# Shaping a minibinder for a DUF2815 protein

The target was a DUF2815 domain-containing protein from Bradyrhizobium, or possibly one domain of it. The binding site lay where a helix runs beside a strand near the start of the chain, and combined nonpolar side chains with charged ones.

Target sequence: MAEKVTIILPAGIAVWPKLDQVDAYQPTDKKGRPSGAAKRRFITRVKYNDEDRRKVDDFLKQCLKNFNLEGGKLPWKKDKKTGELTLEATSGEKYPPPVFDAKNRKVPAKVIIGGGSTIKLDVTVNPYTGFGGGINLYINSVQLLDLKQRDGNRFEETEGFTCGDDDEEEADDSSTSRRVAVRSASPPPVHFVELKLPEPD

Starting binder, 77 residues: DELARILRLIERRSGRRRPRRAFRRAYRRARRIIRRGRGYDLSRFVRRLARRYPGVSDSDLFELQVLIFRERLRRRR

Structure prediction before any mutation:
Amino acid sequence: MAEKVTIILPAGIAVWPKLDQVDAYQPTDKKGRPSGAAKRRFITRVKYNDEDRRKVDDFLKQCLKNFNLEGGKLPWKKDKKTGELTLEATSGEKYPPPVFDAKNRKVPAKVIIGGGSTIKLDVTVNPYTGFGGGINLYINSVQLLDLKQRDGNRFEETEGFTCGDDDEEEADDSSTSRRVAVRSASPPPVHFVELKLPEPD
Amino acid sequence: DELARILRLIERRSGRRRPRRAFRRAYRRARRIIRRGRGYDLSRFVRRLARRYPGVSDSDLFELQVLIFRERLRRRR
């Protein structure tokens, strides 16, 4: 009897979150050749204090036992930079996880959750039997408690084309760029209208 | 019973005293979630509990969910 298991995990620190954009991953074989379809997903890891890490680990081991997968793999990943254990959770590319603030209000899509942010994940516990069996965690939603914004844009604001405030995604077939808004910018091909080289030293 | 213990612990740690009717209602709802096995009720219950006891930690709310999960498994054996 495979009943869906969902749970809201404790607050933890996001590590390498990609919750605003799809993260592309290409599986490879031993020789580095593509070994299957590219996987596109939303992903984050979460670091917990020692007490909560132990509690989450105990829960996941109970899930393994419930699924008759005792001894199977759990989604703990050792961070390559720090050596710390982090919990990995993903969502398929068709399911961008909704993000809510501490008051459960929806967070605008322009807010980019950076590493170091404090988050809570609502997850589905997914058992699998291949490769020795184990558990994956699928993200249902994210609660953002403290934001550390990712440094994803190093450009200064300049005059030029601006899009409107609407973040609605385009349909992926046949559609044209109806969402492109022309504001203060002139049409191309301007590429150095009032550009000053900023960067000294 | 362990459910009653954890709910009393949450109430105590919040520093918020509530009528016994409120405690009994919370206890009955948790028992219904255990009996019925519907996941949507658990999230709703946890959010409601957090609003009523704003001092409760996310760790305590996680432990309550784990207890409910274990009790549901026990009933299915």
């Amino acid at each position: 009897m495979a009943e869906k298991v969902t749970i809201i995990l404790p607050a933890g620190i996001a590590v390498w979150p990609k919750l605003d954009q799809v993260d592309a991953y290409q599986p490879t074989d031993k020789k580095g050749r593509p070994s299957g379809a590219a996987k596109r997903r939303f992903i984050t890891r979460v670091k917990y204090n020692d007490e909560d890490r132990r509690k989450v680990d105990d829960f996941l081991k109970q899930c393994l036992k419930n699924f008759n997968l005792e001894g199977g793999k759990l989604p703990w990943k050792k961070d390559k930079k720090t050596g710390e254990l982090t919990l990995e959770a993903t969502s398929g590319e068709k399911y961008p996880p909704p993000v809510f603030d501490a008051k459960n209000r929806k967070v605008p899509a322009k807010v980019i959750i950076g590493g170091g942010s404090t988050i809570k994940l609502d997850v589905t516990v997914n058992p699998y039997t291949g490769f020795g069996g184990g558990i994956n965690l699928y993200i249902n939603s994210v609660q953002l408690l403290d934001l550390k914004q990712r440094d994803g844009n190093r450009f200064e604001e300049t005059e030029g084309f601006t899009c409107g405030d609407d973040d609605e995604e385009e349909a992926d077939d046949s559609s044209t760029s109806r969402r492109v808004a022309v504001r203060s910018a002139s049409p191309p091909p301007v590429h150095f209208v009032e550009l000053k080289l900023p960067e000294p030293d | 019973d362990e459910l009653a213990r954890i709910l009393r612990l949450i109430e105590r740690r919040s520093g918020r005293r509530r009528p016994r009717r409120a405690f009994r209602r919370a206890y009955r709802r948790a028992r219904r979630i255990i009996r019925r096995g519907r996941g949507y009720d658990l999230s709703r219950f946890v959010r409601r509990l957090a609003r009523r006891y704003p001092g409760v930690s996310d760790s305590d709310l996680f432990e309550l969910q784990v207890l409910i999960f274990r009790e549901r498994l026990r009933r299915r054996r």

All structures were computed, and the effect of each mutation was inferred from those models rather than measured.

The starting binder met the target through its fourth helix. Binder F62, V66 and F69 lay against a largely nonpolar patch that included target V5, I7, L9, V56 and F59, while binder Q65 hydrogen-bonded to the backbone of target I8. Around them, binder D58 paired with target K120, binder S59 and E63 engaged target K55, and binder R72 and R76 formed salt bridges with target E3.

## The face of the fourth helix

The first step combined F62M, R70S and R76K, and the predicted verdict was much weaker binding. Binder F62 had nestled among target I7, L9, P10, K55, V56 and F59, R76 had paired with target E3, and R70 had made no lasting contact. The variant could not be placed reliably on the target. Exchanging a broad, rigid ring for flexible methionine was a plausible cause, though this step did not isolate it. The starting design was kept.

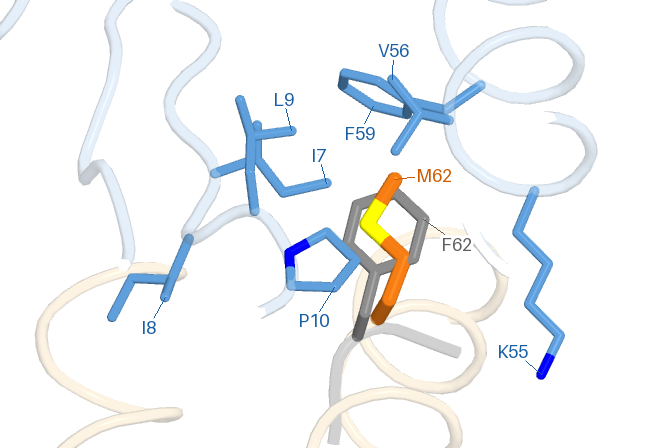
Binder F62M among target I7, L9, P10, K55, V56 and F59, with the old side chain gray, the new one orange and target residues blue. Here and below, any dashes link polar atoms that lie close in one sampled model; the description keeps to bonds found in a majority of the models.

After G37A, S59T and R72Q, the binder was expected to bind more loosely. Binder S59 had hydrogen-bonded to target D52 and K55; threonine touched both but bonded only to D52. Neutral Q72 gave up the salt bridge to target E3, and A37 lost the glycine's faint contact with that residue. Binder Y40 gained contacts with target E3, V5 and T6, apparently too little to compensate, and the mutations were dropped.

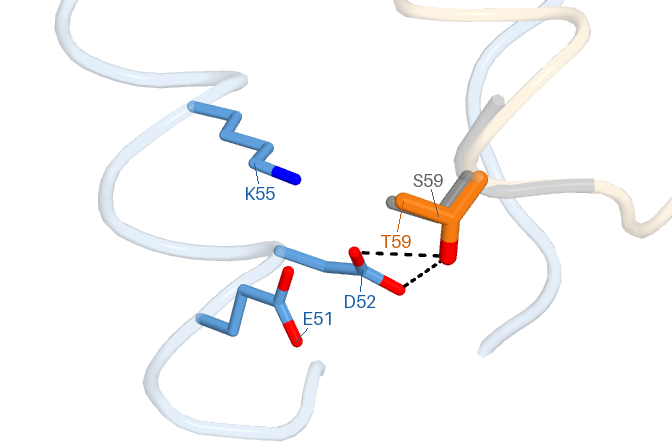
Binder S59T beside target E51, D52 and K55.

Given E63V, R70Y and R76K, predicted binding fell. Binder V63 still touched target K55 but could not form the glutamate's salt bridge. Binder Y70 found new contacts with target Q62 and L197, and K76 preserved the pairing with target E3. The binder also shifted, and its L73 left target N66. The lost charge pair and the shift may have outweighed the tyrosine's gains, so the starting design remained.

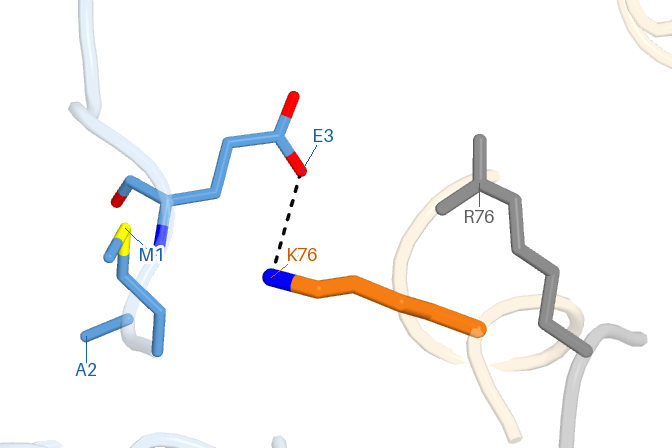
Binder R76K near target M1, A2 and E3, with the old binder laid onto the new pose.

S59T, E63I and R72E together weakened modelled binding. Binder T59 again lacked the hydrogen bond to target K55, and I63 offered that lysine only nonpolar contact. Binder E72 made no stable contact, as might be expected when an acid replaces the partner of the acidic target E3. The binder moved, and its S43 gained a hydrogen bond to target D122, but the loss of polar pairings probably mattered more. This variant was also set aside.

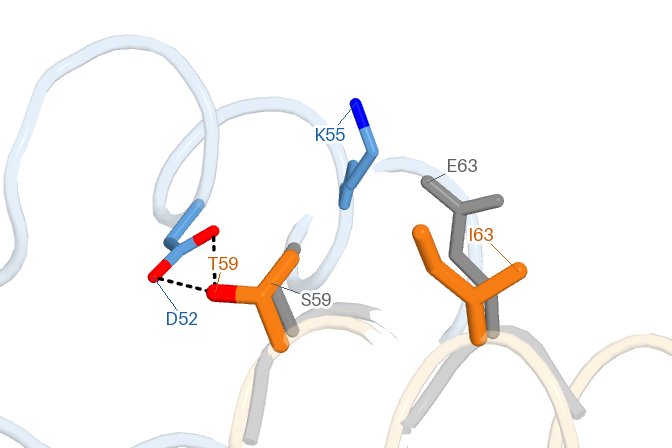
Binder S59T and E63I beside target D52 and K55.

## The ends and middle of the fourth helix

The variant with D58S and L73V was compared with the starting design, and its predicted binding was judged better. Binder D58 had rested against target A11 and K120, forming a salt bridge with the lysine. Serine surrendered that bridge but kept both contacts, reached target P10 and hydrogen-bonded to the backbone of target A11. A small hydroxyl side chain may have fitted this loop better than a carboxylate. Binder V73 touched target N66 as leucine had, and binder E63 no longer lay close to the like-charged target E51. Both mutations were carried forward.

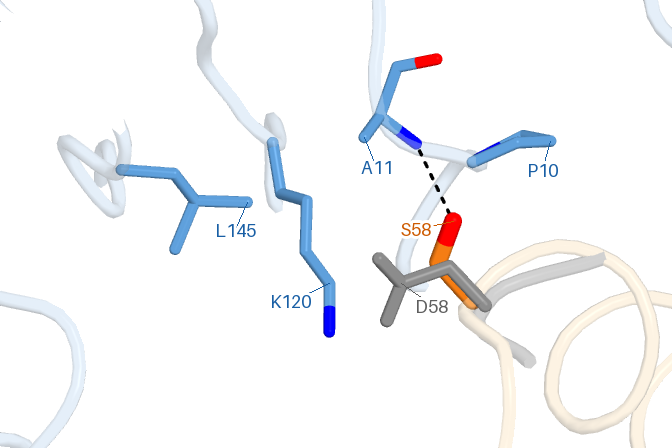
Binder D58S with target P10, A11, K120 and L145.

E63A, Q65N and F69R were predicted to be very detrimental relative to the best design so far, and no dependable bound arrangement emerged. Alanine could not reproduce the salt bridge to target K55. Asparagine, one carbon shorter than glutamine, may have fallen short of the backbone of target I8. Arginine put a charge where binder F69 had covered target V5, F59 and C63. Any of these could have contributed, and none was kept.

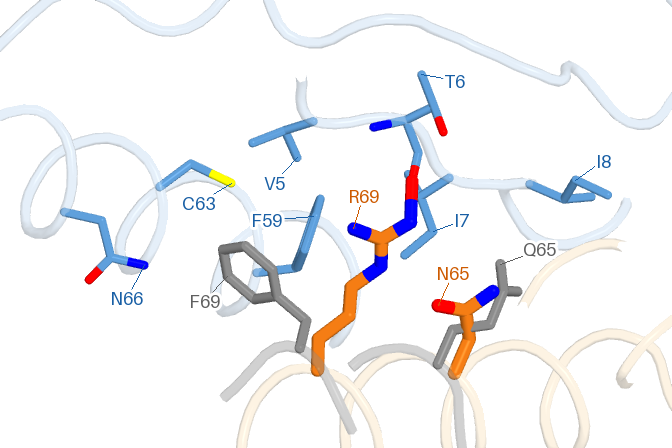
Binder F69R and Q65N with target V5, T6, I7, I8, F59, C63 and N66.

For R47L, S59D and R76K, the computed verdict was steady binding. Binder R47 had only grazed target N104, whereas leucine settled against target I8. As the binder shifted, its Y40 touched target V5 and made backbone hydrogen bonds with target K4 and T6. Against these gains, binder D59 lost the serine's hydrogen bonds and brought a negative charge near target D52, while binder S58 lost its contact with target P10 and its bond to target A11. Binder K76 still paired with target E3. Gains and losses seemed to cancel, and the design from the fifth step stayed.

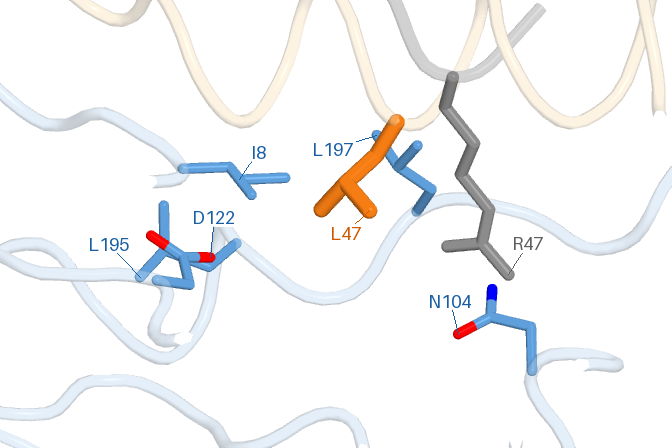
Binder R47L with target I8, N104, D122, L195 and L197.

## Facing the target helix

After E63L and V66I, the binder was predicted to hold the target more loosely. Binder L63 merely brushed target K55, with no salt bridge, while I66 lay against target F59 as valine had. The disturbance spread: binder S59 lost its hydrogen bond to target K55, and binder F62 lost contact with target F59. The pair was discarded.

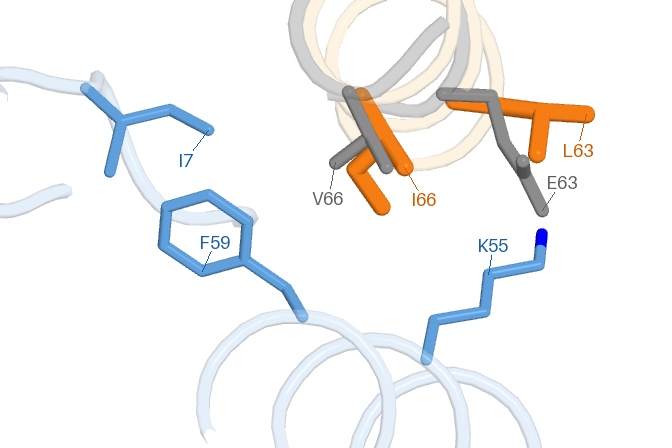
Binder V66I and E63L with target I7, K55 and F59.

With R38N, E63S and V66I, expected binding stayed level. Binder position 38 made no lasting contact in either form, and I66 again met target F59. Binder S63 replaced the salt bridge to target K55 with a hydrogen bond. Since V66I appeared in both steps, the comparison pointed to leucine at position 63 as the earlier problem, assuming R38N did little. The lysine seemed to favor a polar partner, charged or not. The best design so far was unchanged.

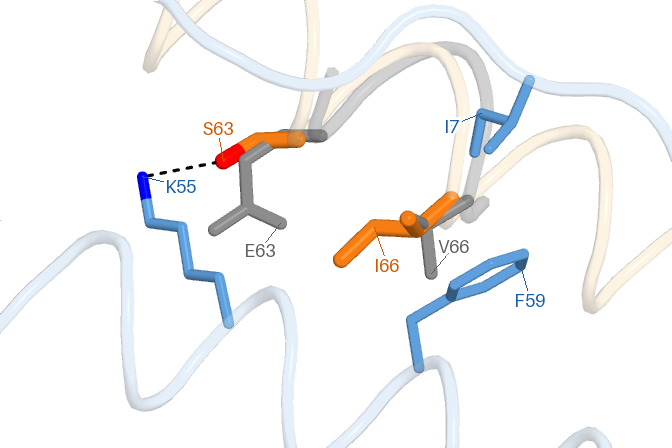
Binder V66I and E63S beside target I7, K55 and F59.

## The third helix and the target strands

S43R, V46L and V73Q improved predicted binding. Binder S43 had made no consistent contact, but arginine hydrogen-bonded to target T6, lay along target I8 and formed a salt bridge with target D122. Its long carbon chain and charged tip suited this mix of nonpolar and polar neighbors. Binder position 46 stayed off the target, and Q73 touched target N66 as valine had. S43R was the likeliest contributor, although it was not tried alone. All three mutations were carried forward.

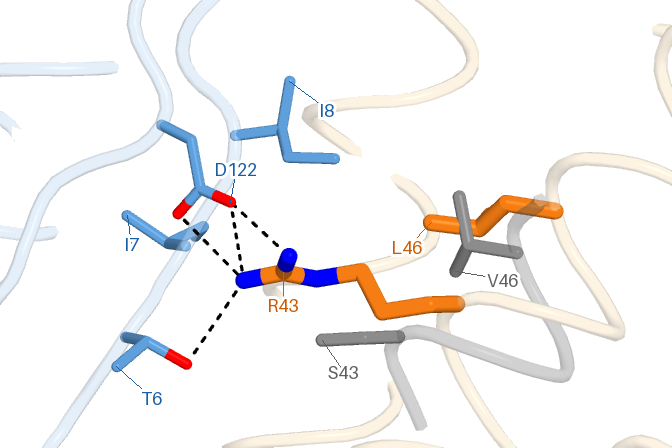
Binder S43R and V46L with target T6, I7, I8 and D122.

The variant with R43N, S59W and Q65A was judged far worse in predicted binding, and its position on the target was uncertain. Asparagine lacked the reach and charge that had let binder R43 pair with target D122. Tryptophan placed a bulky ring where serine had bonded to target D52 and K55, and alanine had no side-chain amide to offer the backbone of target I8. With three polar anchors changed at once, their shares could not be separated. The previous design was retained.

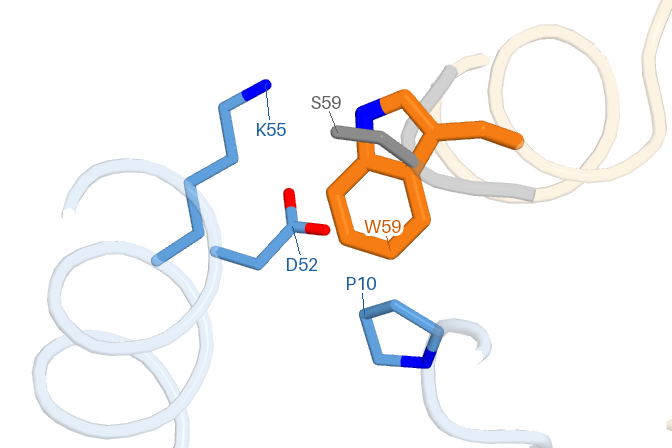
Binder S59W near target P10, D52 and K55, with the variant laid onto the earlier design's pose.

## Around the rim

L9H and R52A were likely neutral for binding, according to the prediction. Neither binder position, in the first and third helices respectively, made lasting contact with the target before or after mutation, which fitted the lack of effect. They were not adopted.

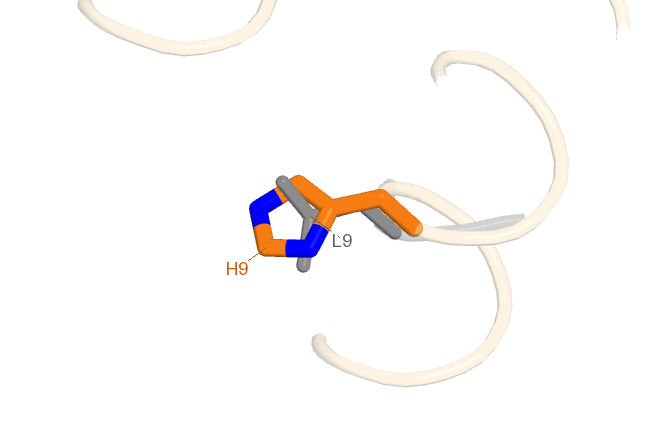
Binder L9H, with no target residue close enough to be drawn.

For A30G, G39Q and L67V, the modelled verdict was improved binding. Binder G39 had no side chain with which to reach the target, whereas glutamine hydrogen-bonded to target T6, the threonine already engaged by binder R43. Binder positions 30 and 67 remained without stable contacts. The added bond was the most visible explanation, though indirect effects of the other mutations could not be excluded. All three entered the best design so far.

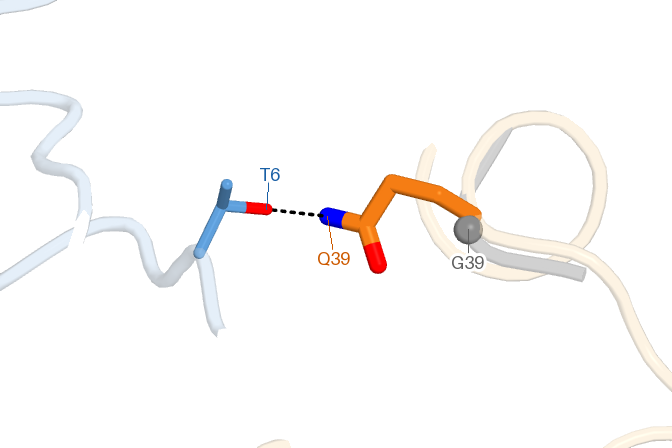
Binder G39Q beside target T6.

## The nonpolar patch and its neighbors

After F62M, F69N and R76N, the binder was expected to bind far more loosely. Binder M62 touched the same target residues as phenylalanine, though not necessarily as snugly. Binder N69, small and polar, abandoned target V5, F59 and C63 and only skimmed target T6. Binder N76 lost the salt bridge to target E3, and binder S58 no longer rested against target A11. The clearest losses were thus at positions 69 and 76, but methionine was not cleared, having now appeared in two strongly disfavored variants. The mutations were dropped.

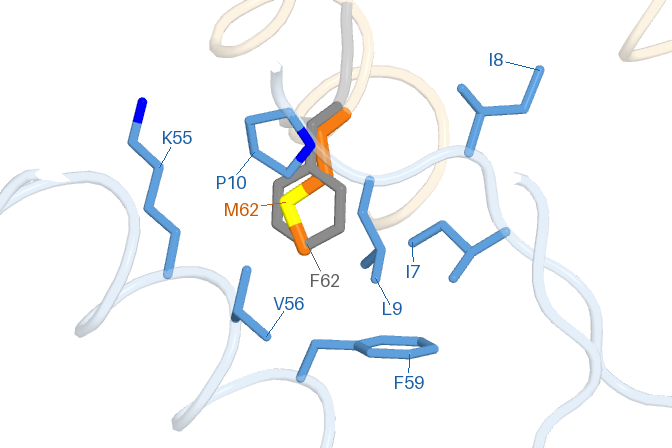
Binder F62M among target I7, I8, L9, P10, K55, V56 and F59.

Given L9H, Q73V and R77Q, computed binding held about level. Binder Q73 had by now formed a hydrogen bond with target N66, which valine replaced with only a glancing contact. Binder positions 9 and 77 had no steady partners either way. The bond to target N66 therefore seemed to add little, and the existing design was kept.

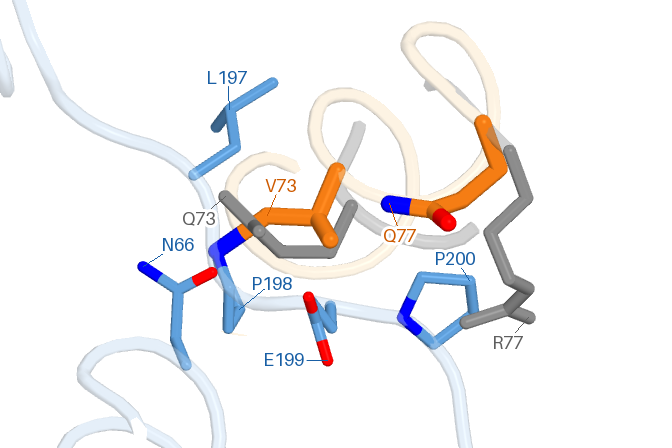
Binder Q73V and R77Q near target N66, L197, P198, E199 and P200.

R43F, F62Y and Q65M greatly weakened predicted binding, leaving no trustworthy model of the complex. Phenylalanine could supply neither of binder R43's polar links to target T6 and D122. Tyrosine added a hydroxyl at the mostly nonpolar site of binder F62, and methionine lacked the amide that had bonded to the backbone of target I8. Each was a plausible liability, and the variant was set aside.

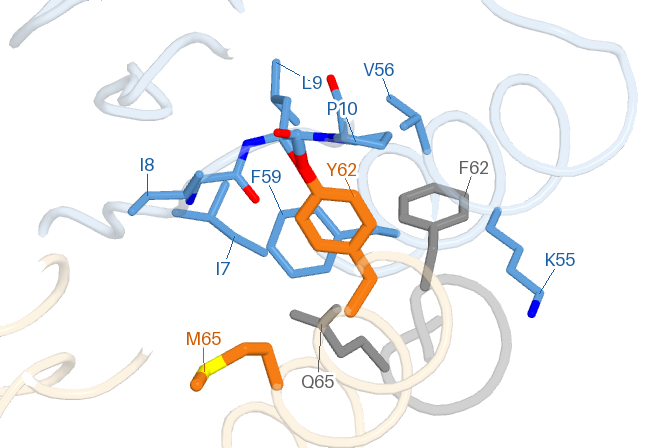
Binder F62Y and Q65M with target I7, I8, L9, P10, K55, V56 and F59.

## What the target wanted from a binder

The best design overall came from the thirteenth step and carried A30G, G39Q, S43R, V46L, D58S, L67V and L73Q relative to the start. Its predicted binding was far better than the starting design's, and its interface was modelled with confidence.

Final binder: DELARILRLIERRSGRRRPRRAFRRAYRRGRRIIRRGRQYDLRRFLRRLARRYPGVSSSDLFELQVVIFRERQRRRR

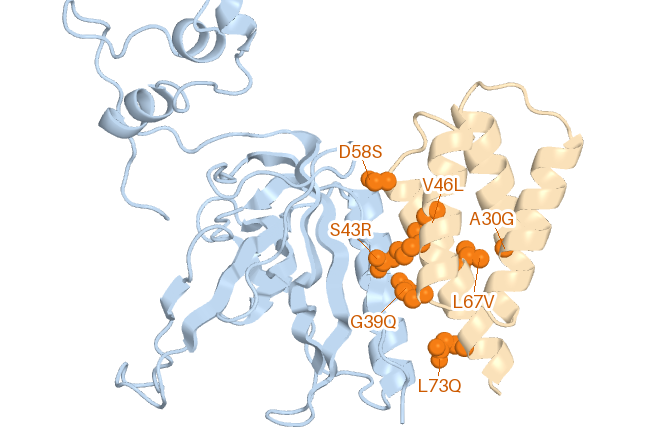
The final complex, with the target pale blue, the binder pale orange and side chains that differ from the start as orange spheres.

The predictions favored a nonpolar center, with phenylalanine at binder positions 62 and 69 and valine or isoleucine at 66, covering target V5, I7, L9, V56 and F59. Along the target strands they favored long polar side chains: binder Q65 for the backbone of target I8, binder Q39 for target T6, and binder R43 for target T6, I8 and D122.

At one end of the fourth helix, the models preferred serine at binder position 58 against the loop around target A11, serine at 59 for target D52 and K55, and glutamate or serine at 63 for target K55. At the other end, arginine or lysine at binder position 76 paired with target E3, while position 73 accepted glutamine or valine.

The changes to avoid, on these predictions, were replacing either central phenylalanine, removing the amide or reach of binder Q65, putting a nonpolar residue at 63, and taking away the positive charges at 43, 72 or 76. Threonine and tryptophan at 59 also appeared only in disfavored variants. Because every step combined mutations, these preferences were inferences from recurring patterns rather than effects established for single residues.